A tyrosine on a target loop marks one edge of this binding site, which extends across several helices to another loop carrying lysines. The target is a homing endonuclease LAGLIDADG domain-containing protein from Pezizomycotina, possibly a single domain of it, and the binder is a helical minibinder of 75 residues.

Target sequence: MNNLQFLTENRIDQFNLLLYTIEHNIKKWENLPESTSNYSTIDINDPSGFLNISFFKNWFVGFVCAEGSFFALANDEFMFSISQSNNKYLMQAIHLMFKPSRGIYFNEKTKSSLVRMSSIADIQKVINFFSFDDNYPLLGYKKEQYLAWLREMRKSKRYENLMYP

Starting binder: GDEEAAEERERFQSVLAYFFGYFLEGIANGDDEERLREMLREAEEEIRRLFPNSSEADEVLEQIRFLFEILFRLS

Structure prediction before any mutation:
């Protein structure tokens, strides 16, 4: 039981558990092994390994519903960002997936990584991912945040010529 | 055929991953039980939209509720 508390802090272990439960059709608590952290098809030193998982993009949509931010800054700048502590290789995988113009910002004091997207080209990638690509939709509060963000962005001269849903 | 079965399994895996990511991050953010159960209700509603076939929806719902219980009991 307590061996699973680390899942909220280690995304590789999260993926290992998810992969394990799917592969073995585990549907009952008592059928979980005590240690799934070492079962992995993901090379923790290779962020591209996450991208080879067929469900990674849809997992990411769910992740964004909890962790993502869509907001406006001064001077008509709009931004999508994700911040995570201690998940360096996962954050590198997210960065590799979008190939944003900015590099990942790493805060040495908090051990957190930040992915930011606000250029016109990068914002179109965000819209494509959540609105036009064949991924599941954002849910709940984050869906409303995203839709409000799009509505305000359409009014901006900077972003008015993007392709919107 | 085998191609159709593989596509269905991949869709099933994708839906499970989607909601697992959602629930796990809610727990990581320290959301209380009320919020987490609201997230489960949202997931159940969306699963019924994604899987209009009630037999498929029930299979996905069973697994999603199991994953939620794992994560909730750890929180």

All structures are modelled, and each effect comes from comparing predicted interfaces, not from measurement. Every candidate is built from the reference, the best design so far. Swaps are always in the binder, and the residues they contact are the target's.

Candidate 1 swaps S to N at position 14 in helix 1, where the serine rests against Y136. Following this swap, predicted binding is enhanced. The asparagine retains Y136, reaches F55 and N58, and hydrogen-bonds to N58, although binder E10 leaves S54. The longer amide probably spans this partly polar patch better. This candidate becomes the reference.

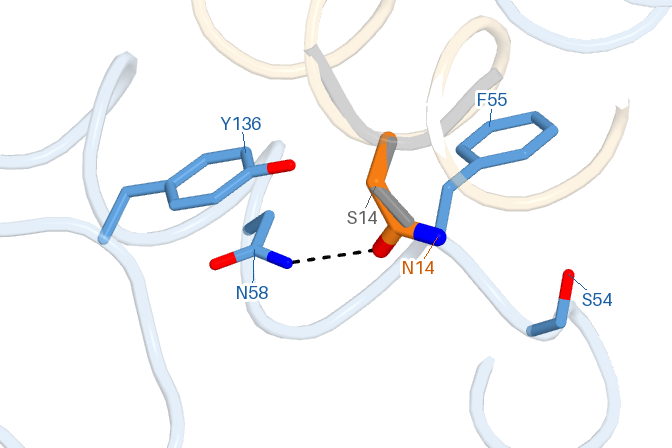
S to N at position 14 near target F55, N58 and Y136, with the old side chain gray, the new one orange and target residues blue. Only one of the repeated predictions is pictured each time, with dashes for its possible hydrogen bonds; the text goes by what most predictions agree on, which may be fewer bonds.

Candidate 2 swaps N to S at position 14, F to I at position 20 and L to H at position 24. In the reference, N14 makes the contacts just described, F20 touches Q14 and L18, and L24 touches T8 and Q14. With these swaps, engagement will likely be impaired. S14 retains only N58, I20 only L18, and H24 meets R11 and hydrogen-bonds to Q14. Reduced packing may outweigh the new bond, though no swap is isolated.

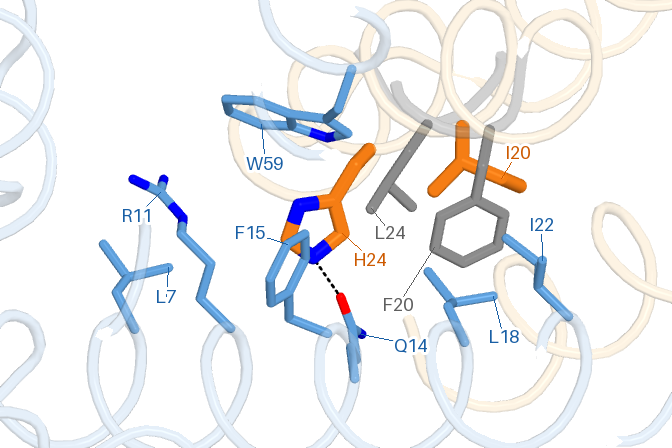
L to H at position 24 and F to I at position 20, near target R11, Q14 and L18.

Candidate 3 swaps Y to R at position 18, N to L at position 29 and E to R at position 46. Y18 sits among N58, V61, G62, Y136 and L139 and hydrogen-bonds to the P137 backbone. N29 bonds to target E67, and E46 touches L139. Set against the reference, this variant has far inferior predicted binding. It cannot be placed reliably on the target, so there are no new contacts to interpret.

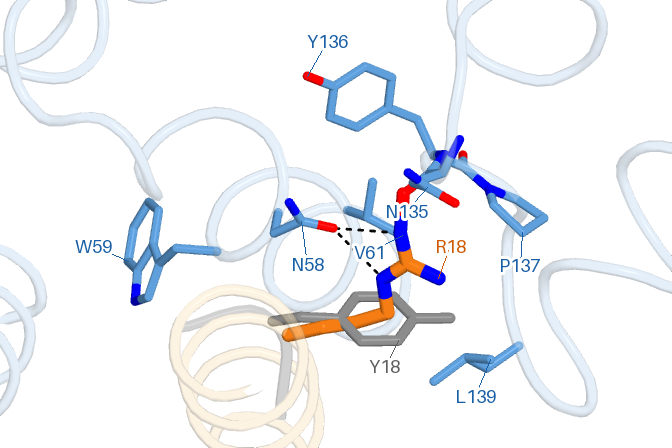
Y to R at position 18, with target V61, Y136, P137 and L139.

Candidate 4 swaps G to S at position 1, A to K at position 5 and L to D at position 24. Only L24 has steady contacts, with T8 and Q14. Following these swaps, computed binding is essentially unaltered. S1 and K5 stay clear of the target, while D24 forms a salt bridge with R11 that perhaps offsets the lost packing. The reference stands.

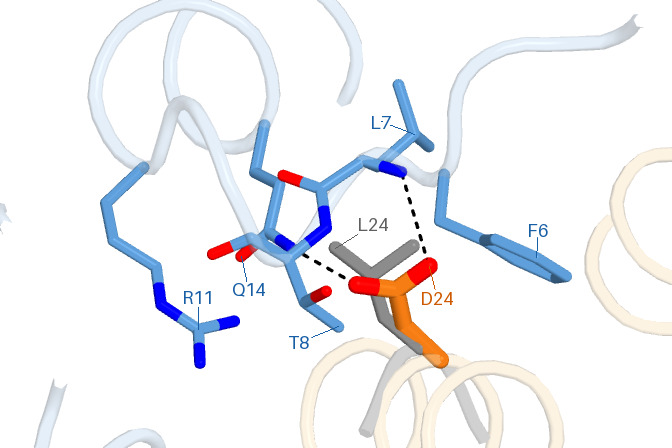
L to D at position 24, near target T8, R11 and Q14.

Candidate 5 swaps G to A at position 21, where the glycine only grazes W59, G62 and F63. If the binder takes on this alanine, its engagement will likely be enhanced. The added methyl group settles against all three residues, while binder Y22 loses G62. It probably fills a small hollow over the target glycine, and alanine also favors helix formation. The swap is carried forward.

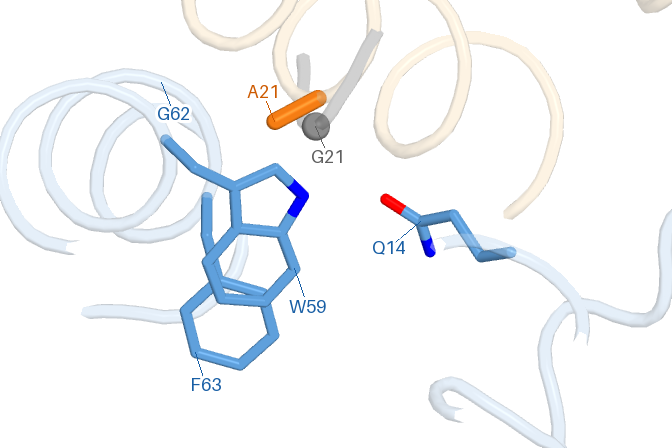
G to A at position 21, facing target W59, G62 and F63.

Candidate 6 swaps A to L at position 17, one turn earlier, where the alanine lies against F55 and W59. Compared with the reference, its modelled binding is far inferior, and no dependable bound arrangement emerges. The aromatic rings probably leave room for a methyl group but not for a branched chain.

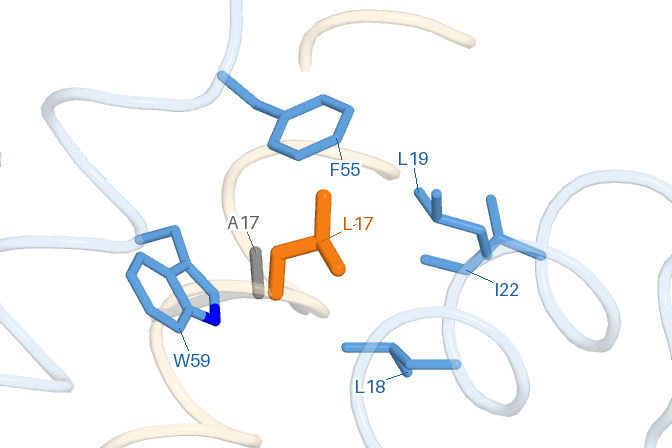
A to L at position 17, with target F55 and W59.

Candidate 7 swaps F to P at position 66 in helix 3, where the ring covers I26, K27, K28, W29 and L32. Following this swap, predicted binding is about the same. Proline makes no steady contact, binder Q63 loses its bond to the I26 backbone, and binder R49 approaches the like-charged K143. The contacts do not explain this tolerance, and the reference keeps F66.

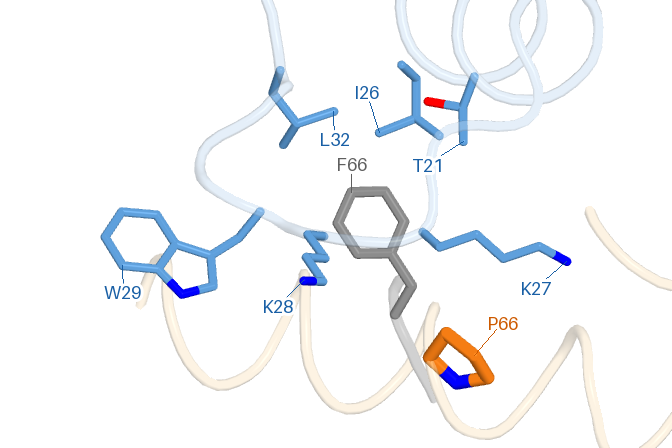
F to P at position 66, beside target I26, K27, K28, W29 and L32.

Candidate 8 swaps N to D at position 14, A to G at position 21 and L to N at position 24. These residues respectively bond to N58, lie against W59, G62 and F63, and touch T8 and Q14. With these swaps, engagement is expected to be impaired. D14 retains only Y136, G21 hardly reaches its neighbors, and N24 just brushes R11. Undoing both earlier gains is a plausible cause, though the shares cannot be separated.

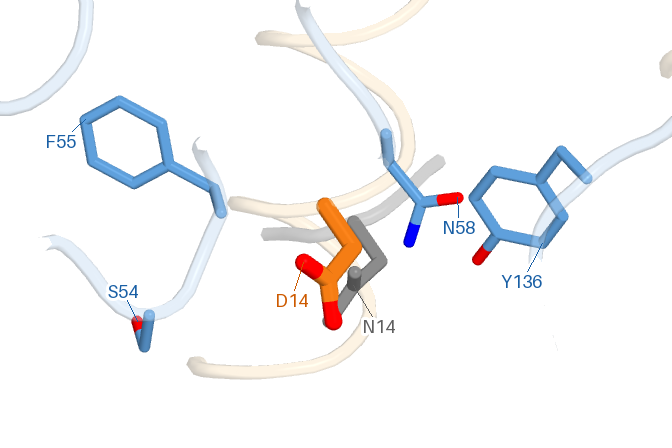
N to D at position 14, near target F55, N58 and Y136.

Candidate 9 swaps E to L at position 25. The glutamate forms a salt bridge with R11 and touches F63, A66 and the like-charged E67. Against the reference, the variant's predicted binding is inferior. Leucine touches all of these residues but cannot pair with R11, and binder Y18 and L24 lose G62 and T8. A purely hydrophobic side chain seems ill suited between charged neighbors.

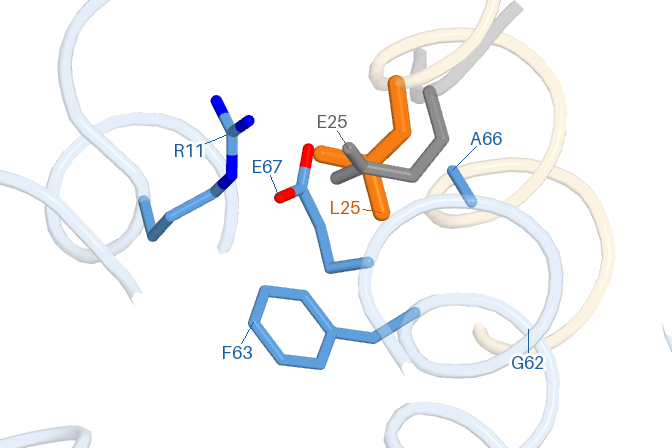
E to L at position 25, among target R11, F63, A66 and E67.

Candidate 10 swaps Y to R at position 18 alone, replacing the ring that lies between V61 and L139 and bonds to the P137 backbone. Following this swap, computed binding is greatly reduced. Arginine retains only N58 and V61, binder N14 loses its hydrogen bond, and both N14 and V15 leave Y136. A flexible, charged chain apparently cannot replace the ring and hydroxyl, which could also account for candidate 3.

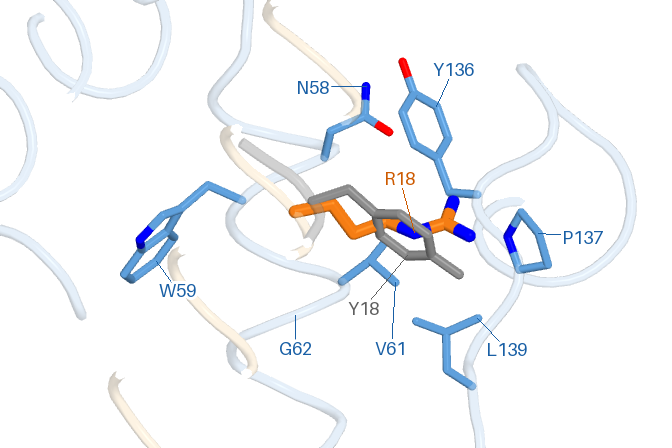
Y to R at position 18, near target N58, V61, Y136, P137 and L139.

Candidate 11 swaps F to R at position 19, which touches L139, and E to S at position 25, which pairs with R11 but lies near E67. If the binder takes on both, its engagement will likely be enhanced. R19 scarcely reaches L139, while S25 rests on A66 and hydrogen-bonds to the backbone of G62 and A66. Binder L16, Y18 and L67 gain contacts with L18, P137 and T21, though a few others lapse. Backbone bonding and relief of repulsion may outweigh the lost salt bridge, but neither swap is tested alone. Both enter the reference.

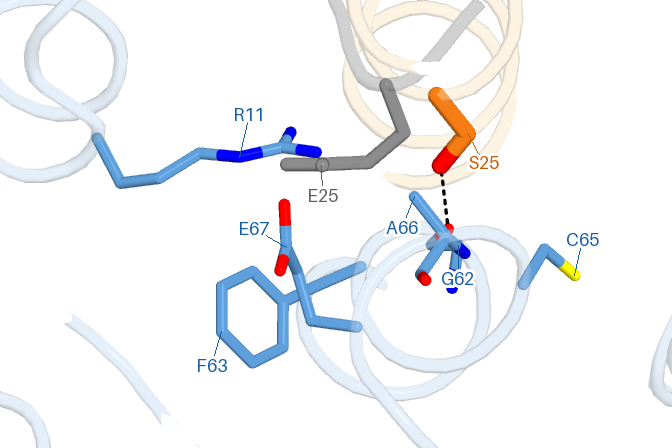
E to S at position 25, near target R11, G62, A66 and E67.

Candidate 12 swaps Q to A at position 13, V to L at position 15 and Q to H at position 63. Q13 touches I22, V15 touches Y136, and Q63 touches K27 and bonds to the I26 backbone. Set against the reference, this variant has superior predicted binding. A13 and L15 keep the same partners, while H63 hydrogen-bonds to T21 and lies against T21, I22 and K27. Binder E62 loses its salt bridge to K27. The histidine ring may help by combining packing with a polar bond, although credit is shared. All three swaps are retained.

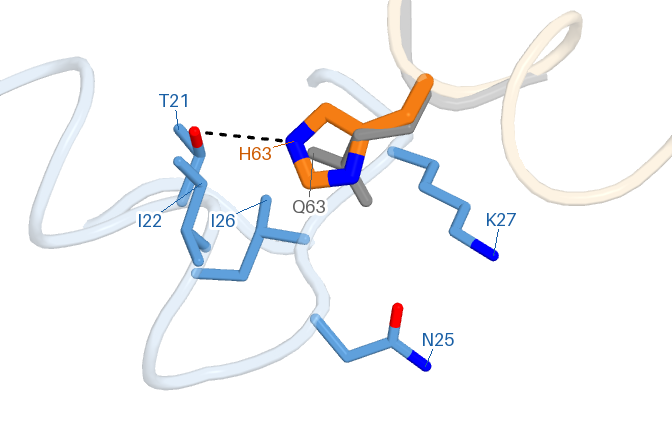
Q to H at position 63, near target T21, I22, I26 and K27.

Candidate 13 swaps E to H at position 62, H to Q at position 63 and R to M at position 73. E62 touches K27, H63 is seated on T21, I22 and K27, and R73 touches W29. Following these swaps, predicted binding is reduced. H62 and M73 keep the same partners, but Q63 makes only a bond to the T21 backbone, and binder I70 leaves L17. This fits a role for the histidine ring, though removing an acid beside K27 may also matter.

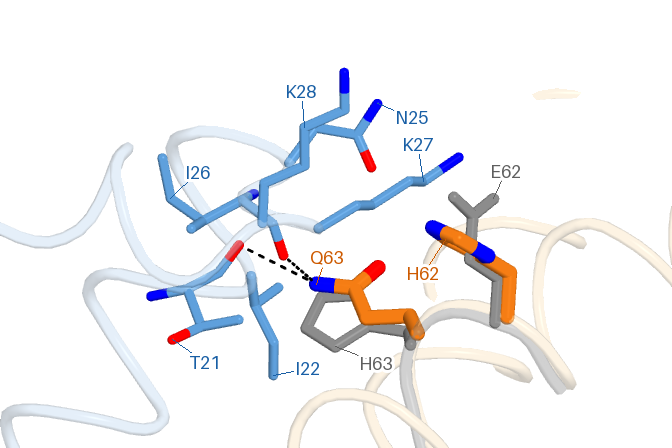
H to Q at position 63 and E to H at position 62, near target T21, I22 and K27.

Candidate 14 swaps L to E at position 50 in helix 2, where the leucine is only just in reach of Y136. With this swap, engagement will likely be preserved. The glutamate is equally marginal, which suggests that the position adds little to the interface. The reference is unchanged.

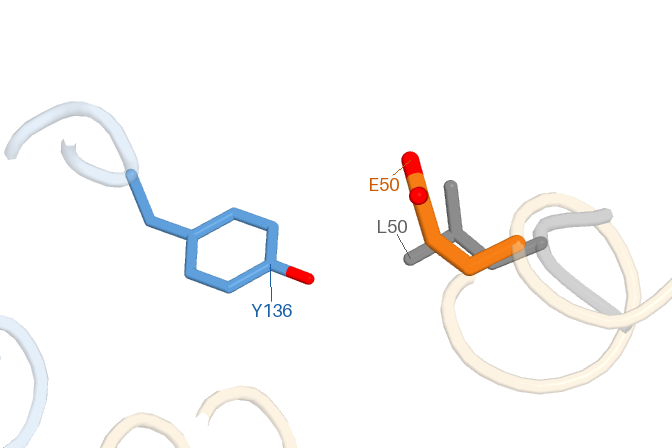
L to E at position 50, near target Y136.

Candidate 15 swaps A to I at position 13, L to N at position 16 and F to E at position 66. A13 and L16 both touch I22, and F66 covers I26 through W29. Relative to the reference, modelled binding is far inferior. The binder shifts, I13 touches I22 and F55, N16 and E66 make only glancing contacts, and binder S25 leaves C65 and A66. Since proline is tolerated at position 66, loss of the ring alone is an unlikely explanation. The changes around I22, or the new charge, may contribute.

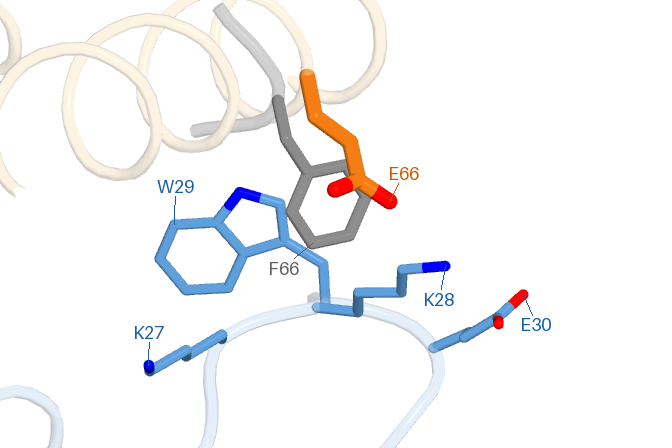
F to E at position 66 near target K27, K28 and W29, with the old binder laid onto the new pose.

Candidate 16 swaps F to A at position 12, D to S at position 32 and E to D at position 59. F12 and D32 have no steady contacts, and E59 only skims K27. Following these swaps, predicted binding is enhanced. A12 and S32 remain off the interface, while D59 forms a salt bridge with K27. The shorter acid may place its charge better, though indirect effects of the other swaps are possible. All three are kept.

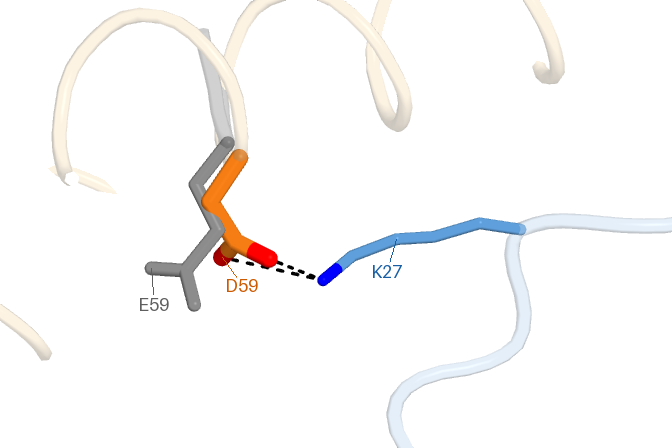
E to D at position 59, beside target K27.

Candidate 16 is the best design overall, with a confidently modelled interface and far better predicted binding than the start.

Final binder: GDEEAAEERERAANLLAYRFAYFLSGIANGDSEERLREMLREAEEEIRRLFPNSSEADDVLEHIRFLFEILFRLS

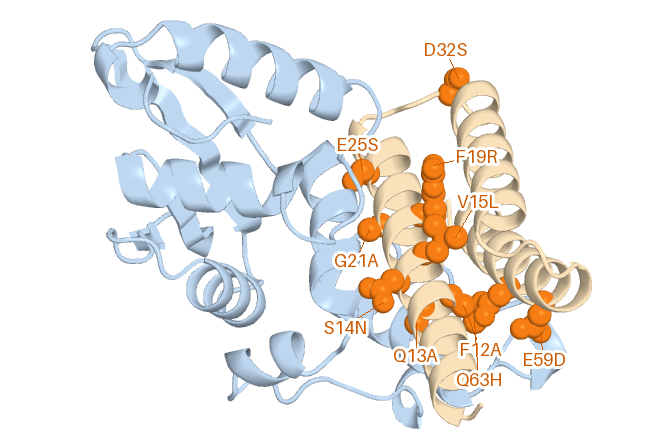
The final complex, with the target pale blue, the binder pale orange and side chains that differ from the start as orange spheres.

The predictions favor a binder whose first helix fits closely against the target. They favor tyrosine at position 18, packed among V61, Y136 and L139 and bonded to the P137 backbone, alanines at positions 17 and 21 against the aromatic patch around W59, and asparagine at position 14 to bond with N58. With less certainty, because these swaps come in groups, they favor serine at position 25 against the target backbone, histidine at position 63 by T21, and aspartate at position 59 opposite K27. Hydrophobic residues at binder positions 16, 20, 67 and 70 cover target L17, L18 and I22, while positions 24, 50 and 66 tolerate at least some change. The predictions argue against arginine at position 18, bulk at position 17, glycine at position 21 and leucine at position 25.